# Fitting a helical minibinder to chloroplast translation initiation factor IF-1

The surface of IF-1 covered by the binder spans several strands, their adjoining loops and a short, positively charged helix. This target is the chloroplast protein from Lamiales, and the binder is a 66-residue design that meets it with two helices. All structures here are computed, and every gain, loss or tie is likewise an estimate rather than a measurement.

Target sequence: MTEQKWIHEGLITESLPNGMFRVQLDNGDVVLGYISGKIRRSFIRILPGDKVKIEGSRYDSTRGRIIYRLPKKDSKDSKKDSKDSKKDSKD

Starting binder: PPPPSREEQEARAQARFYAGDDEIEEDEERRLAAGASAADIDEIWAMRYALMDRHMREMEAIRRQQ

Predicted starting complex, target first:
């Protein structure tokens, strides 16, 4: 906050052909981002539906750099919860 | 060797973009280790945004070669 850059969490909504991604931030803003070298060298694939952390300059809230892919295990089952997201429990 | 296809040109442009960001990332790491100032951070982001602008121009130019 006191720094010259921002970091937000967001959802990847679209993968663009030029290596950019459309990211919808938790505050509702939409940002154009690209993956950091750390993500790229780790062979982490970024796809629509992934949650990410994205950073940028305080002087440009429309463009940023994706620095981390967040786990999103709870989104795979929707809240209807077809009963047992952990059905490999036992018997 | 034959001239590069559009797909090859796009791949080369993408590689240049990533290589440029890698250089900026290394510069950022050096500045952070030395106690980066607000001016340092502003400069790093200015370089990133310029790189993005150049990349988008390159990709558009390749597309317009039709």
């Amino acid at each position: 906050m006191t720094e010259q850059k921002w970091i937000h969490e967001g959802l990847i909504t679209e993968s663009l052909p030029n290596g950019m991604f459309r990211v919808q931030l938790d505050n509702g803003d939409v940002v154009l981002g690209y993956i950091s070298g750390k993500i790229r060298r780790s062979f982490i694939r970024i796809l629509p539906g992934d949650k990410v952390k994205i950073e940028g300059s305080r002087y440009d809230s429309t463009r940023g750099r994706i620095i981390y892919r967040l786990p999103k295990k709870d989104s795979k089952d929707s809240k209807k919860d077809s009963k047992d997201s952990k059905k490999d429990s036992k018997d | 060797p034959p001239p590069p296809s559009r797909e090859e040109q796009e791949a080369r442009a993408q590689a240049r973009f990533y290589a440029g960001d890698d250089e900026i990332e290394e510069d950022e790491e050096r500045r952070l280790a030395a106690g980066a100032s607000a001016a340092d951070i502003d400069e790093i982001w200015a370089m990133r945004y310029a790189l993005m602008d150049r990349h988008m121009r390159e990709m558009e130019a390749i597309r317009r070669q039709q």

Each step makes replacements in the current lead, the best design so far, which is initially the starting binder.

## Step 1

Q: Binder Phe17 rests on target Met20 and Tyr34, and binder Trp45 on target Glu55, Gly56, Ser57 and Arg65. Binder Gln14 and Asp42 only graze the target. What does Gln14→Tyr/Phe17→Val/Asp42→Leu/Trp45→Tyr do?

A: The modelled interaction gets much weaker. Tyr14 hydrogen-bonds to target backbone and Leu42 adds packing, but Val17 loses steady contact and Tyr45 misses target Arg65. Shrinking two aromatic side chains probably outweighs the gains.

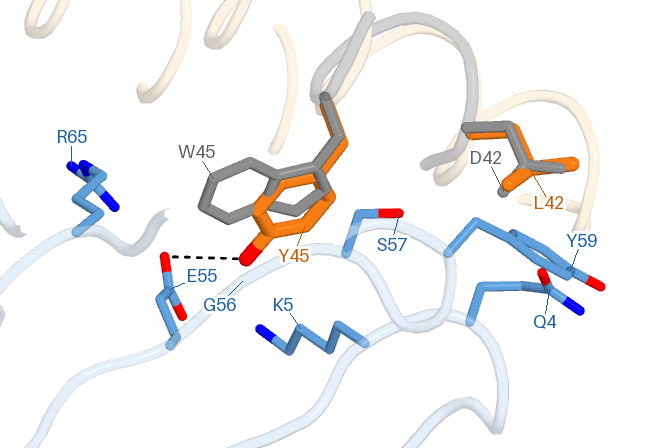
Trp45→Tyr and Asp42→Leu near target Gln4, Glu55, Tyr59 and Arg65, with old side chains gray, new ones orange and target residues blue. Only one of the repeated predictions is pictured each time, with dashes for its possible hydrogen bonds; the discussion ignores those that don't recur across predictions.

## Step 2

Q: Binder Ala38 touches target Gln4, while Phe17 spans target Met20 and Tyr34. How does Phe17→Tyr/Ala38→Glu fare?

A: It underperforms badly in silico. Glu38 keeps its contact, but Tyr17 holds only target Tyr34. The added hydroxyl may suit this nonpolar patch poorly, though such modest contact changes hardly explain the size of the loss.

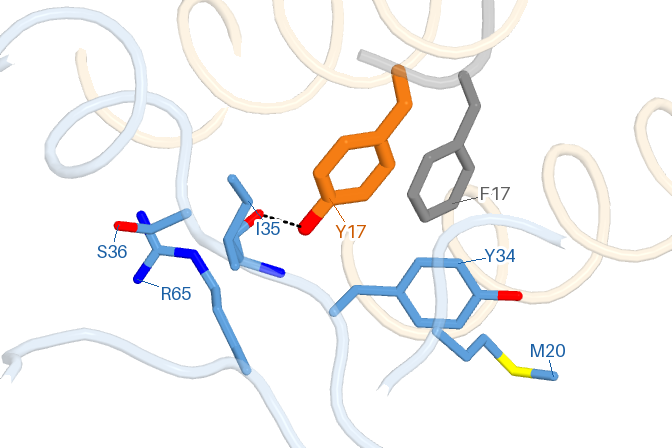
Phe17→Tyr beside target Met20 and Tyr34.

## Step 3

Q: Binder Asp21 hydrogen-bonds to target Tyr34 and forms a salt bridge with target Arg65. What follows from Phe17→Tyr/Asp21→Phe?

A: A far weaker modelled interaction results. Tyr17 keeps only target Met20, and Phe21 lies against target Tyr34 without either polar bond. Binder Glu25 and Arg48 also lose target Arg65, suggesting that Asp21 helps organize this charged cluster.

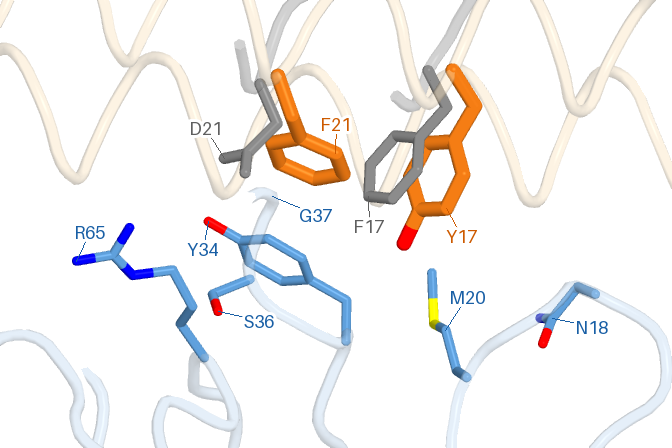
Asp21→Phe and Phe17→Tyr near target Met20, Tyr34 and Arg65.

## Step 4

Q: Binder Asp22 pairs with target Arg40 and Arg41. What happens when it lengthens and the Phe17 ring goes, in Phe17→Ser/Asp22→Glu?

A: The variant underperforms in silico. Ser17 makes no steady contact, and Glu22 reaches target Gly37 but bridges only to Arg41. Either the lost packing or the lost charge pair could be responsible.

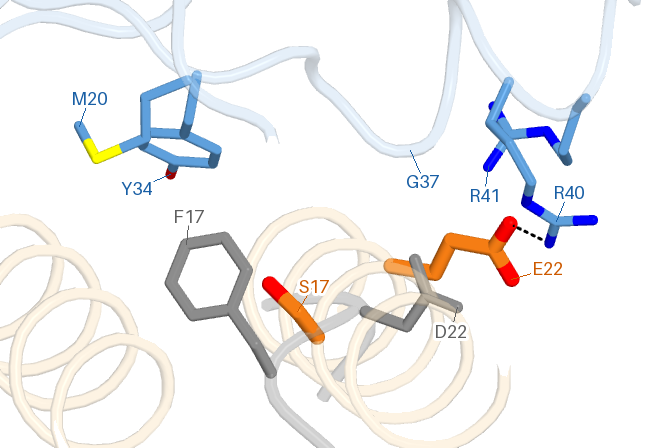
Asp22→Glu and Phe17→Ser near target Met20, Tyr34, Arg40 and Arg41.

## Step 5

Q: Binder Phe17 and Asp21 both touch target Tyr34. How do aliphatic side chains compare, in Phe17→Ile/Asp21→Leu?

A: The modelled interaction gets weaker. Ile17 loses steady contact, while Leu21 meets target Tyr34 but cannot form a hydrogen bond or salt bridge. Hydrophobicity alone seems insufficient here.

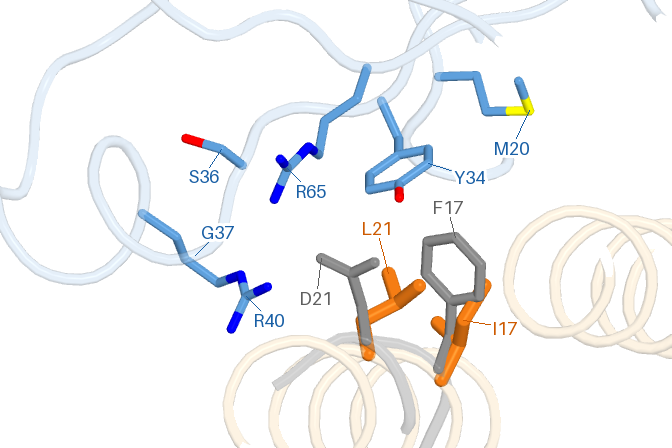
Asp21→Leu and Phe17→Ile near target Met20, Tyr34 and Arg65.

## Step 6

Q: Binder Asp42 brushes target Gln4 and Tyr59, and binder Met59 lies on target Asn18. What comes of Asp42→Ile/Met59→Leu?

A: The modelled interaction is about unchanged, so the current lead stays. Ile42 packs against target Gln4 and Leu59 keeps target Asn18, while some packing on target Met20 and Leu32 fades. These edge positions appear tolerant.

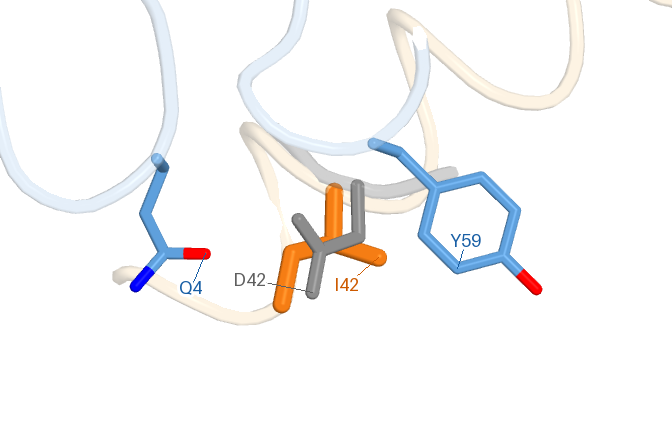
Asp42→Ile beside target Gln4 and Tyr59.

## Step 7

Q: Binder Tyr18 leans on target Arg40, and binder Arg48 on target Arg65 despite their like charges. Binder Gln14 and Glu28 make only glancing contacts. What is the effect of Gln14→Arg/Tyr18→Leu/Glu28→Tyr/Arg48→Gln?

A: The design underperforms severely in silico. It cannot be placed on the target with confidence, so no contacts are available to explain why.

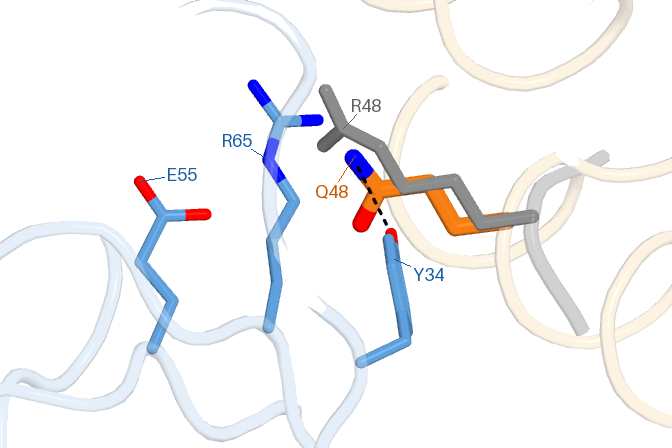
Arg48→Gln with target Tyr34, Glu55 and Arg65.

## Step 8

Q: Binder Arg6 has no steady partner, and binder Met59 touches target Asn18. How does Arg6→Ile/Met59→Trp fare?

A: It outperforms the current lead in silico and replaces it, carrying both changes forward. Trp59 covers target Pro17 as well as Asn18, and a broad ring suits a proline's nonpolar face. Ile6 remains out of contact, so tryptophan is the likelier cause, though it is not tested alone.

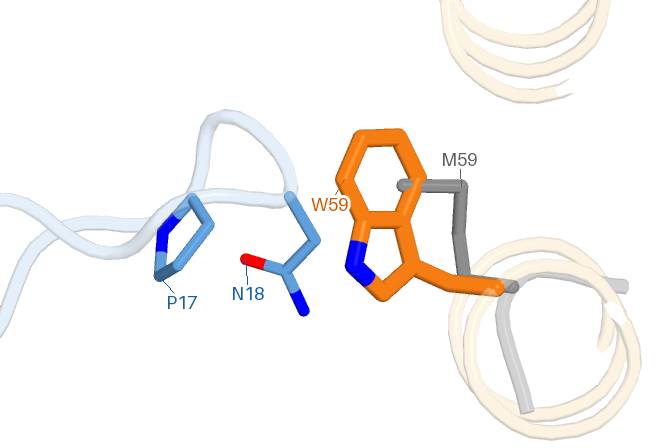
Met59→Trp beside target Pro17 and Asn18.

## Step 9

Q: Binder Phe17, Ala38 and Arg48 contact target Met20 and Tyr34, Gln4, and Arg65 respectively; the binder's own Arg63 skims target Pro17. What does Phe17→Leu/Ala38→Trp/Arg48→Glu/Arg63→Phe do?

A: The modelled interaction gets much weaker. Glu48 gains a salt bridge to target Arg65 and Trp38 reaches target Arg58, but Leu17 scarcely makes contact and Phe63 has no steady partner. The new charge pair may not compensate for the missing ring at 17.

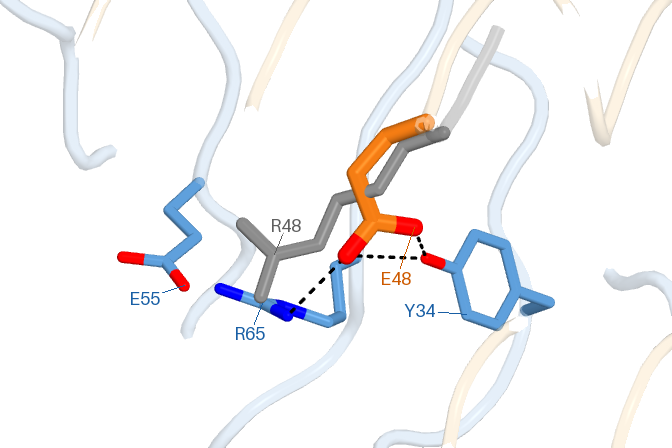
Arg48→Glu near target Tyr34, Glu55 and Arg65.

## Step 10

Q: Binder Met52 sits among target Met20, Tyr34 and Arg63, with binder Arg48 against target Arg65. What follows from Arg48→Gln/Met52→Gly?

A: In silico, the variant falls far behind. Gln48 hydrogen-bonds to target Tyr34, but Gly52 hardly touches anything, and binder Asp21 loses its salt bridge. Glycine probably leaves a central cavity and may loosen the helix.

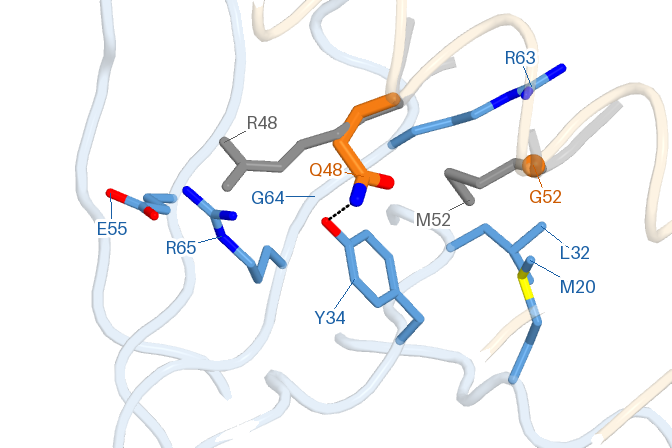
Met52→Gly and Arg48→Gln near target Met20, Tyr34, Arg63 and Arg65.

## Step 11

Q: Binder Tyr49 packs against target Ser57, Asp60 and Arg63 and hydrogen-bonds to their stretch of backbone. Binder Tyr18 and Arg48 touch target arginines, while Gln14 grazes target Asn18. What about Gln14→Gly/Tyr18→Glu/Arg48→Glu/Tyr49→Asp?

A: The modelled interaction weakens sharply. Gly14 loses contact, Glu18 stays on target Arg40, and Glu48 bonds to target Tyr34. Asp49 pairs with target Arg63 but sits near the like-charged Asp60, probably a poor trade for the tyrosine's packing and backbone bonds.

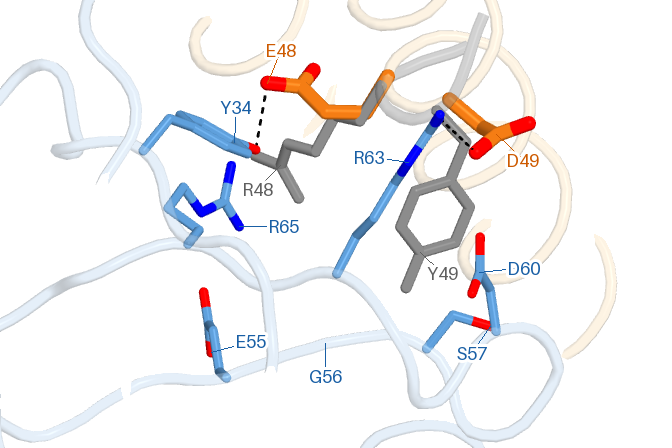
Tyr49→Asp and Arg48→Glu near target Tyr34, Ser57, Asp60 and Arg63.

## Step 12

Q: Binder Asp53 pairs with target Arg63, and binder Phe17 covers target Met20 and Tyr34. How does Phe17→Met/Asp53→Tyr compare?

A: It underperforms in silico. Met17 retains only target Tyr34, and Tyr53 finds no steady partner. Both the reduced packing and the lost salt bridge may contribute.

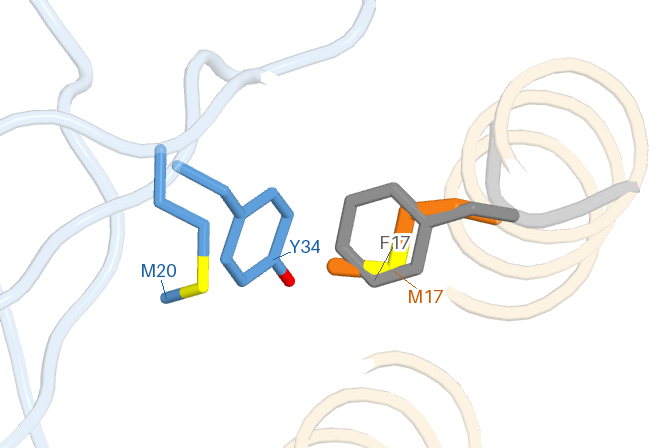
Phe17→Met beside target Met20 and Tyr34.

## Step 13

Q: Binder Tyr18 touches target Arg40, binder Asp42 now rests on target Tyr59, and binder Tyr49 and Asp53 both engage target Arg63. What does Tyr18→Ser/Asp42→Glu/Tyr49→Leu/Asp53→Glu bring?

A: The modelled interaction gets weaker. Ser18 hydrogen-bonds to target Arg40 and Glu53 preserves the salt bridge, but Glu42 makes little contact and packing on target Gln4 fades. Leu49 keeps some packing without the backbone hydrogen bonds, a plausible part of the cost.

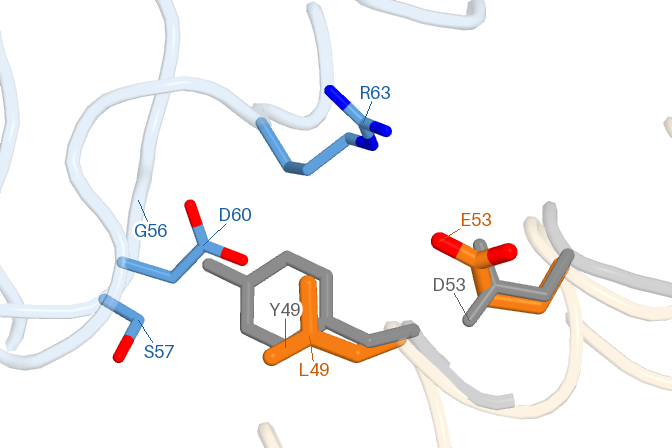
Tyr49→Leu and Asp53→Glu near target Ser57, Asp60 and Arg63.

## Step 14

Q: Binder Tyr18 and Ala38 contact target Arg40 and Gln4 respectively, while binder Gln14 and Arg63 only skim the loop around target Asn18. What happens with Gln14→Ile/Tyr18→Phe/Ala38→Pro/Arg63→Gln?

A: The modelled interaction gets stronger, and all four replacements enter the current lead. Phe18 adds target Tyr34 and Ile35 to its contacts, and Ile14 settles on target Asn18. Pro38 keeps target Gln4, to which binder Asp42 now hydrogen-bonds, while Gln63 has no steady contact. Broader nonpolar packing is a likely reason, but no replacement is isolated.

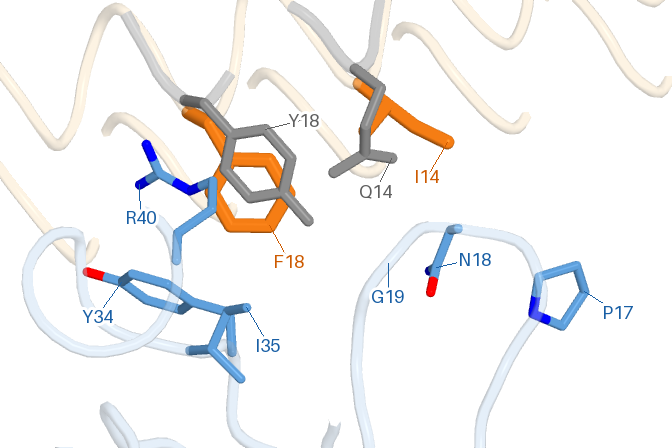
Tyr18→Phe and Gln14→Ile near target Asn18, Tyr34, Ile35 and Arg40.

## Step 15

Q: Binder Phe18 covers target Tyr34, Ile35 and Arg40, and binder Glu25 pairs with target Arg41 and Arg65. Binder Ile41 and Arg48 touch target Gln4 and Arg65 respectively. How does Phe18→Gln/Glu25→Lys/Ile41→Thr/Arg48→Phe fare?

A: The variant underperforms in silico. Thr41 and Phe48 keep those partners, but Gln18 holds only target Arg40, and Lys25 puts positive charge beside target Arg65. Lost packing and lost salt bridges are the likely costs.

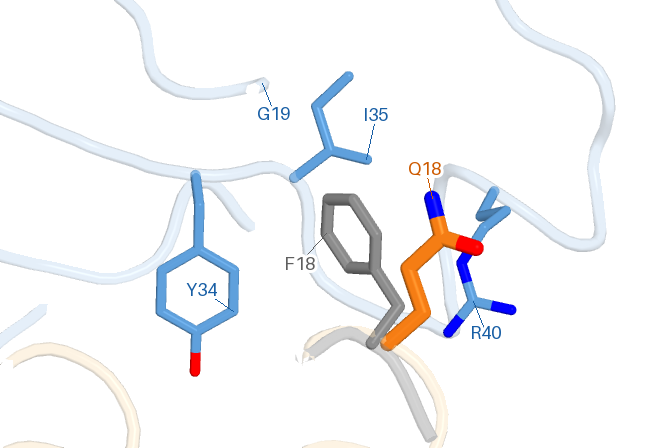
Phe18→Gln near target Tyr34, Ile35 and Arg40.

## Step 16

Q: Binder Asp42 bonds to target Gln4, and binder Trp45 spans target Glu55 to Ser57 and Arg65. What results from Asp42→Met/Trp45→Thr?

A: A weaker modelled interaction follows. Met42 has no steady contact, and Thr45 only brushes target Ser57. Since position 42 tolerates a change in step 6, losing the broad indole ring probably matters more.

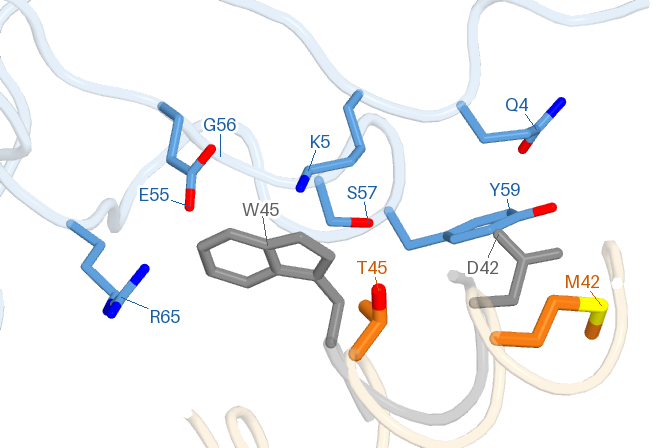
Trp45→Thr and Asp42→Met near target Gln4, Glu55, Ser57 and Arg65.

## Step 17

Q: Binder Asp21, Trp45 and Arg48 surround target Arg65, and binder Met52 touches target Tyr34 and Arg63. What does Asp21→Ile/Trp45→Arg/Arg48→His/Met52→Ile do?

A: It underperforms by a wide margin in silico. Arg45 pairs with target Glu3, His48 bonds to target Tyr34, and Ile52 adds target Met20. However, Ile21 lacks the aspartate's polar bonds, Arg45 abandons most of the tryptophan's footprint, and binder Phe18 loses packing. Those losses apparently dominate.

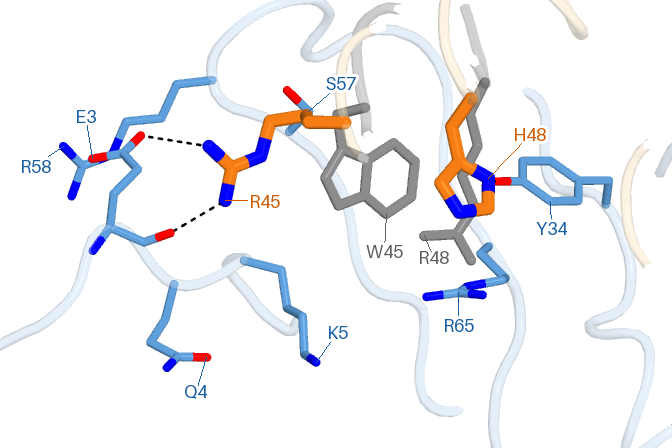
Trp45→Arg and Arg48→His near target Glu3, Tyr34, Ser57 and Arg65.

## Step 18

Q: Binder Phe17 covers target Met20 and Tyr34, binder Glu25 pairs with two target arginines, binder Pro38 touches target Gln4, and binder Tyr49 bonds to target backbone. What follows from Phe17→Glu/Glu25→Ile/Pro38→Leu/Tyr49→Ala?

A: The modelled interaction gets far weaker, and no reliable binding arrangement emerges. Removing two rings and an acid together is a plausible cause, but there are no contacts to confirm it.

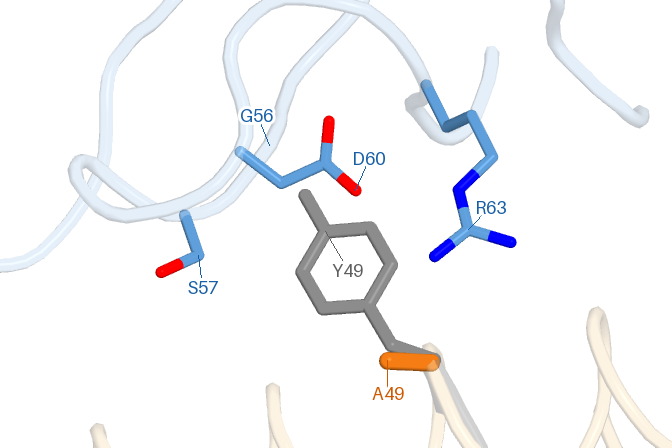
Tyr49→Ala, with the variant laid onto the earlier design's pose, near target Ser57, Asp60 and Arg63.

## The final design

The best design comes from step 14 and carries Arg6→Ile/Gln14→Ile/Tyr18→Phe/Ala38→Pro/Met59→Trp/Arg63→Gln. It far outperforms the starting binder in silico, and its interface is predicted with confidence.

Final binder: PPPPSIEEQEARAIARFFAGDDEIEEDEERRLAAGASPADIDEIWAMRYALMDRHMREWEAIQRQQ

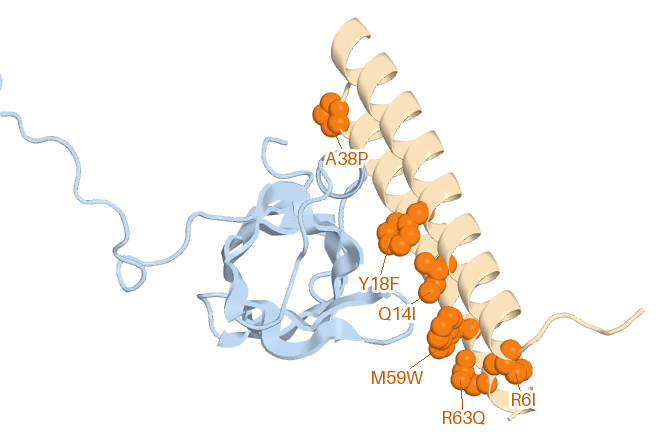
The whole final complex, with the target pale blue, the binder pale orange and side chains that differ from the start as orange spheres.

## What this target wants

The predictions favor aromatic side chains at the binder's main packing sites: Phe17 over target Met20 and Tyr34, Phe18 over Tyr34, Ile35 and Arg40, Trp45 across Glu55 to Ser57, and Trp59 on Pro17 and Asn18. Binder Tyr49 adds hydrogen bonds to target backbone, Met52 fills the centre, and Ile14 adds packing at the edge.

They also favor acids facing the target's arginines: binder Asp21 and Glu25 toward Arg65, Asp22 toward Arg40 and Arg41, and Asp53 toward Arg63. Binder position 42 looks more permissive.

Since replacements always come in groups, individual roles remain inferences. With that caution, the predictions argue against replacing Phe17, shrinking Trp45, Tyr49 or Met52, and trading those acids for nonpolar or positive side chains. Nor is binder Arg48 an easy repair: despite its like-charged neighbour, every variant that replaces it underperforms in silico.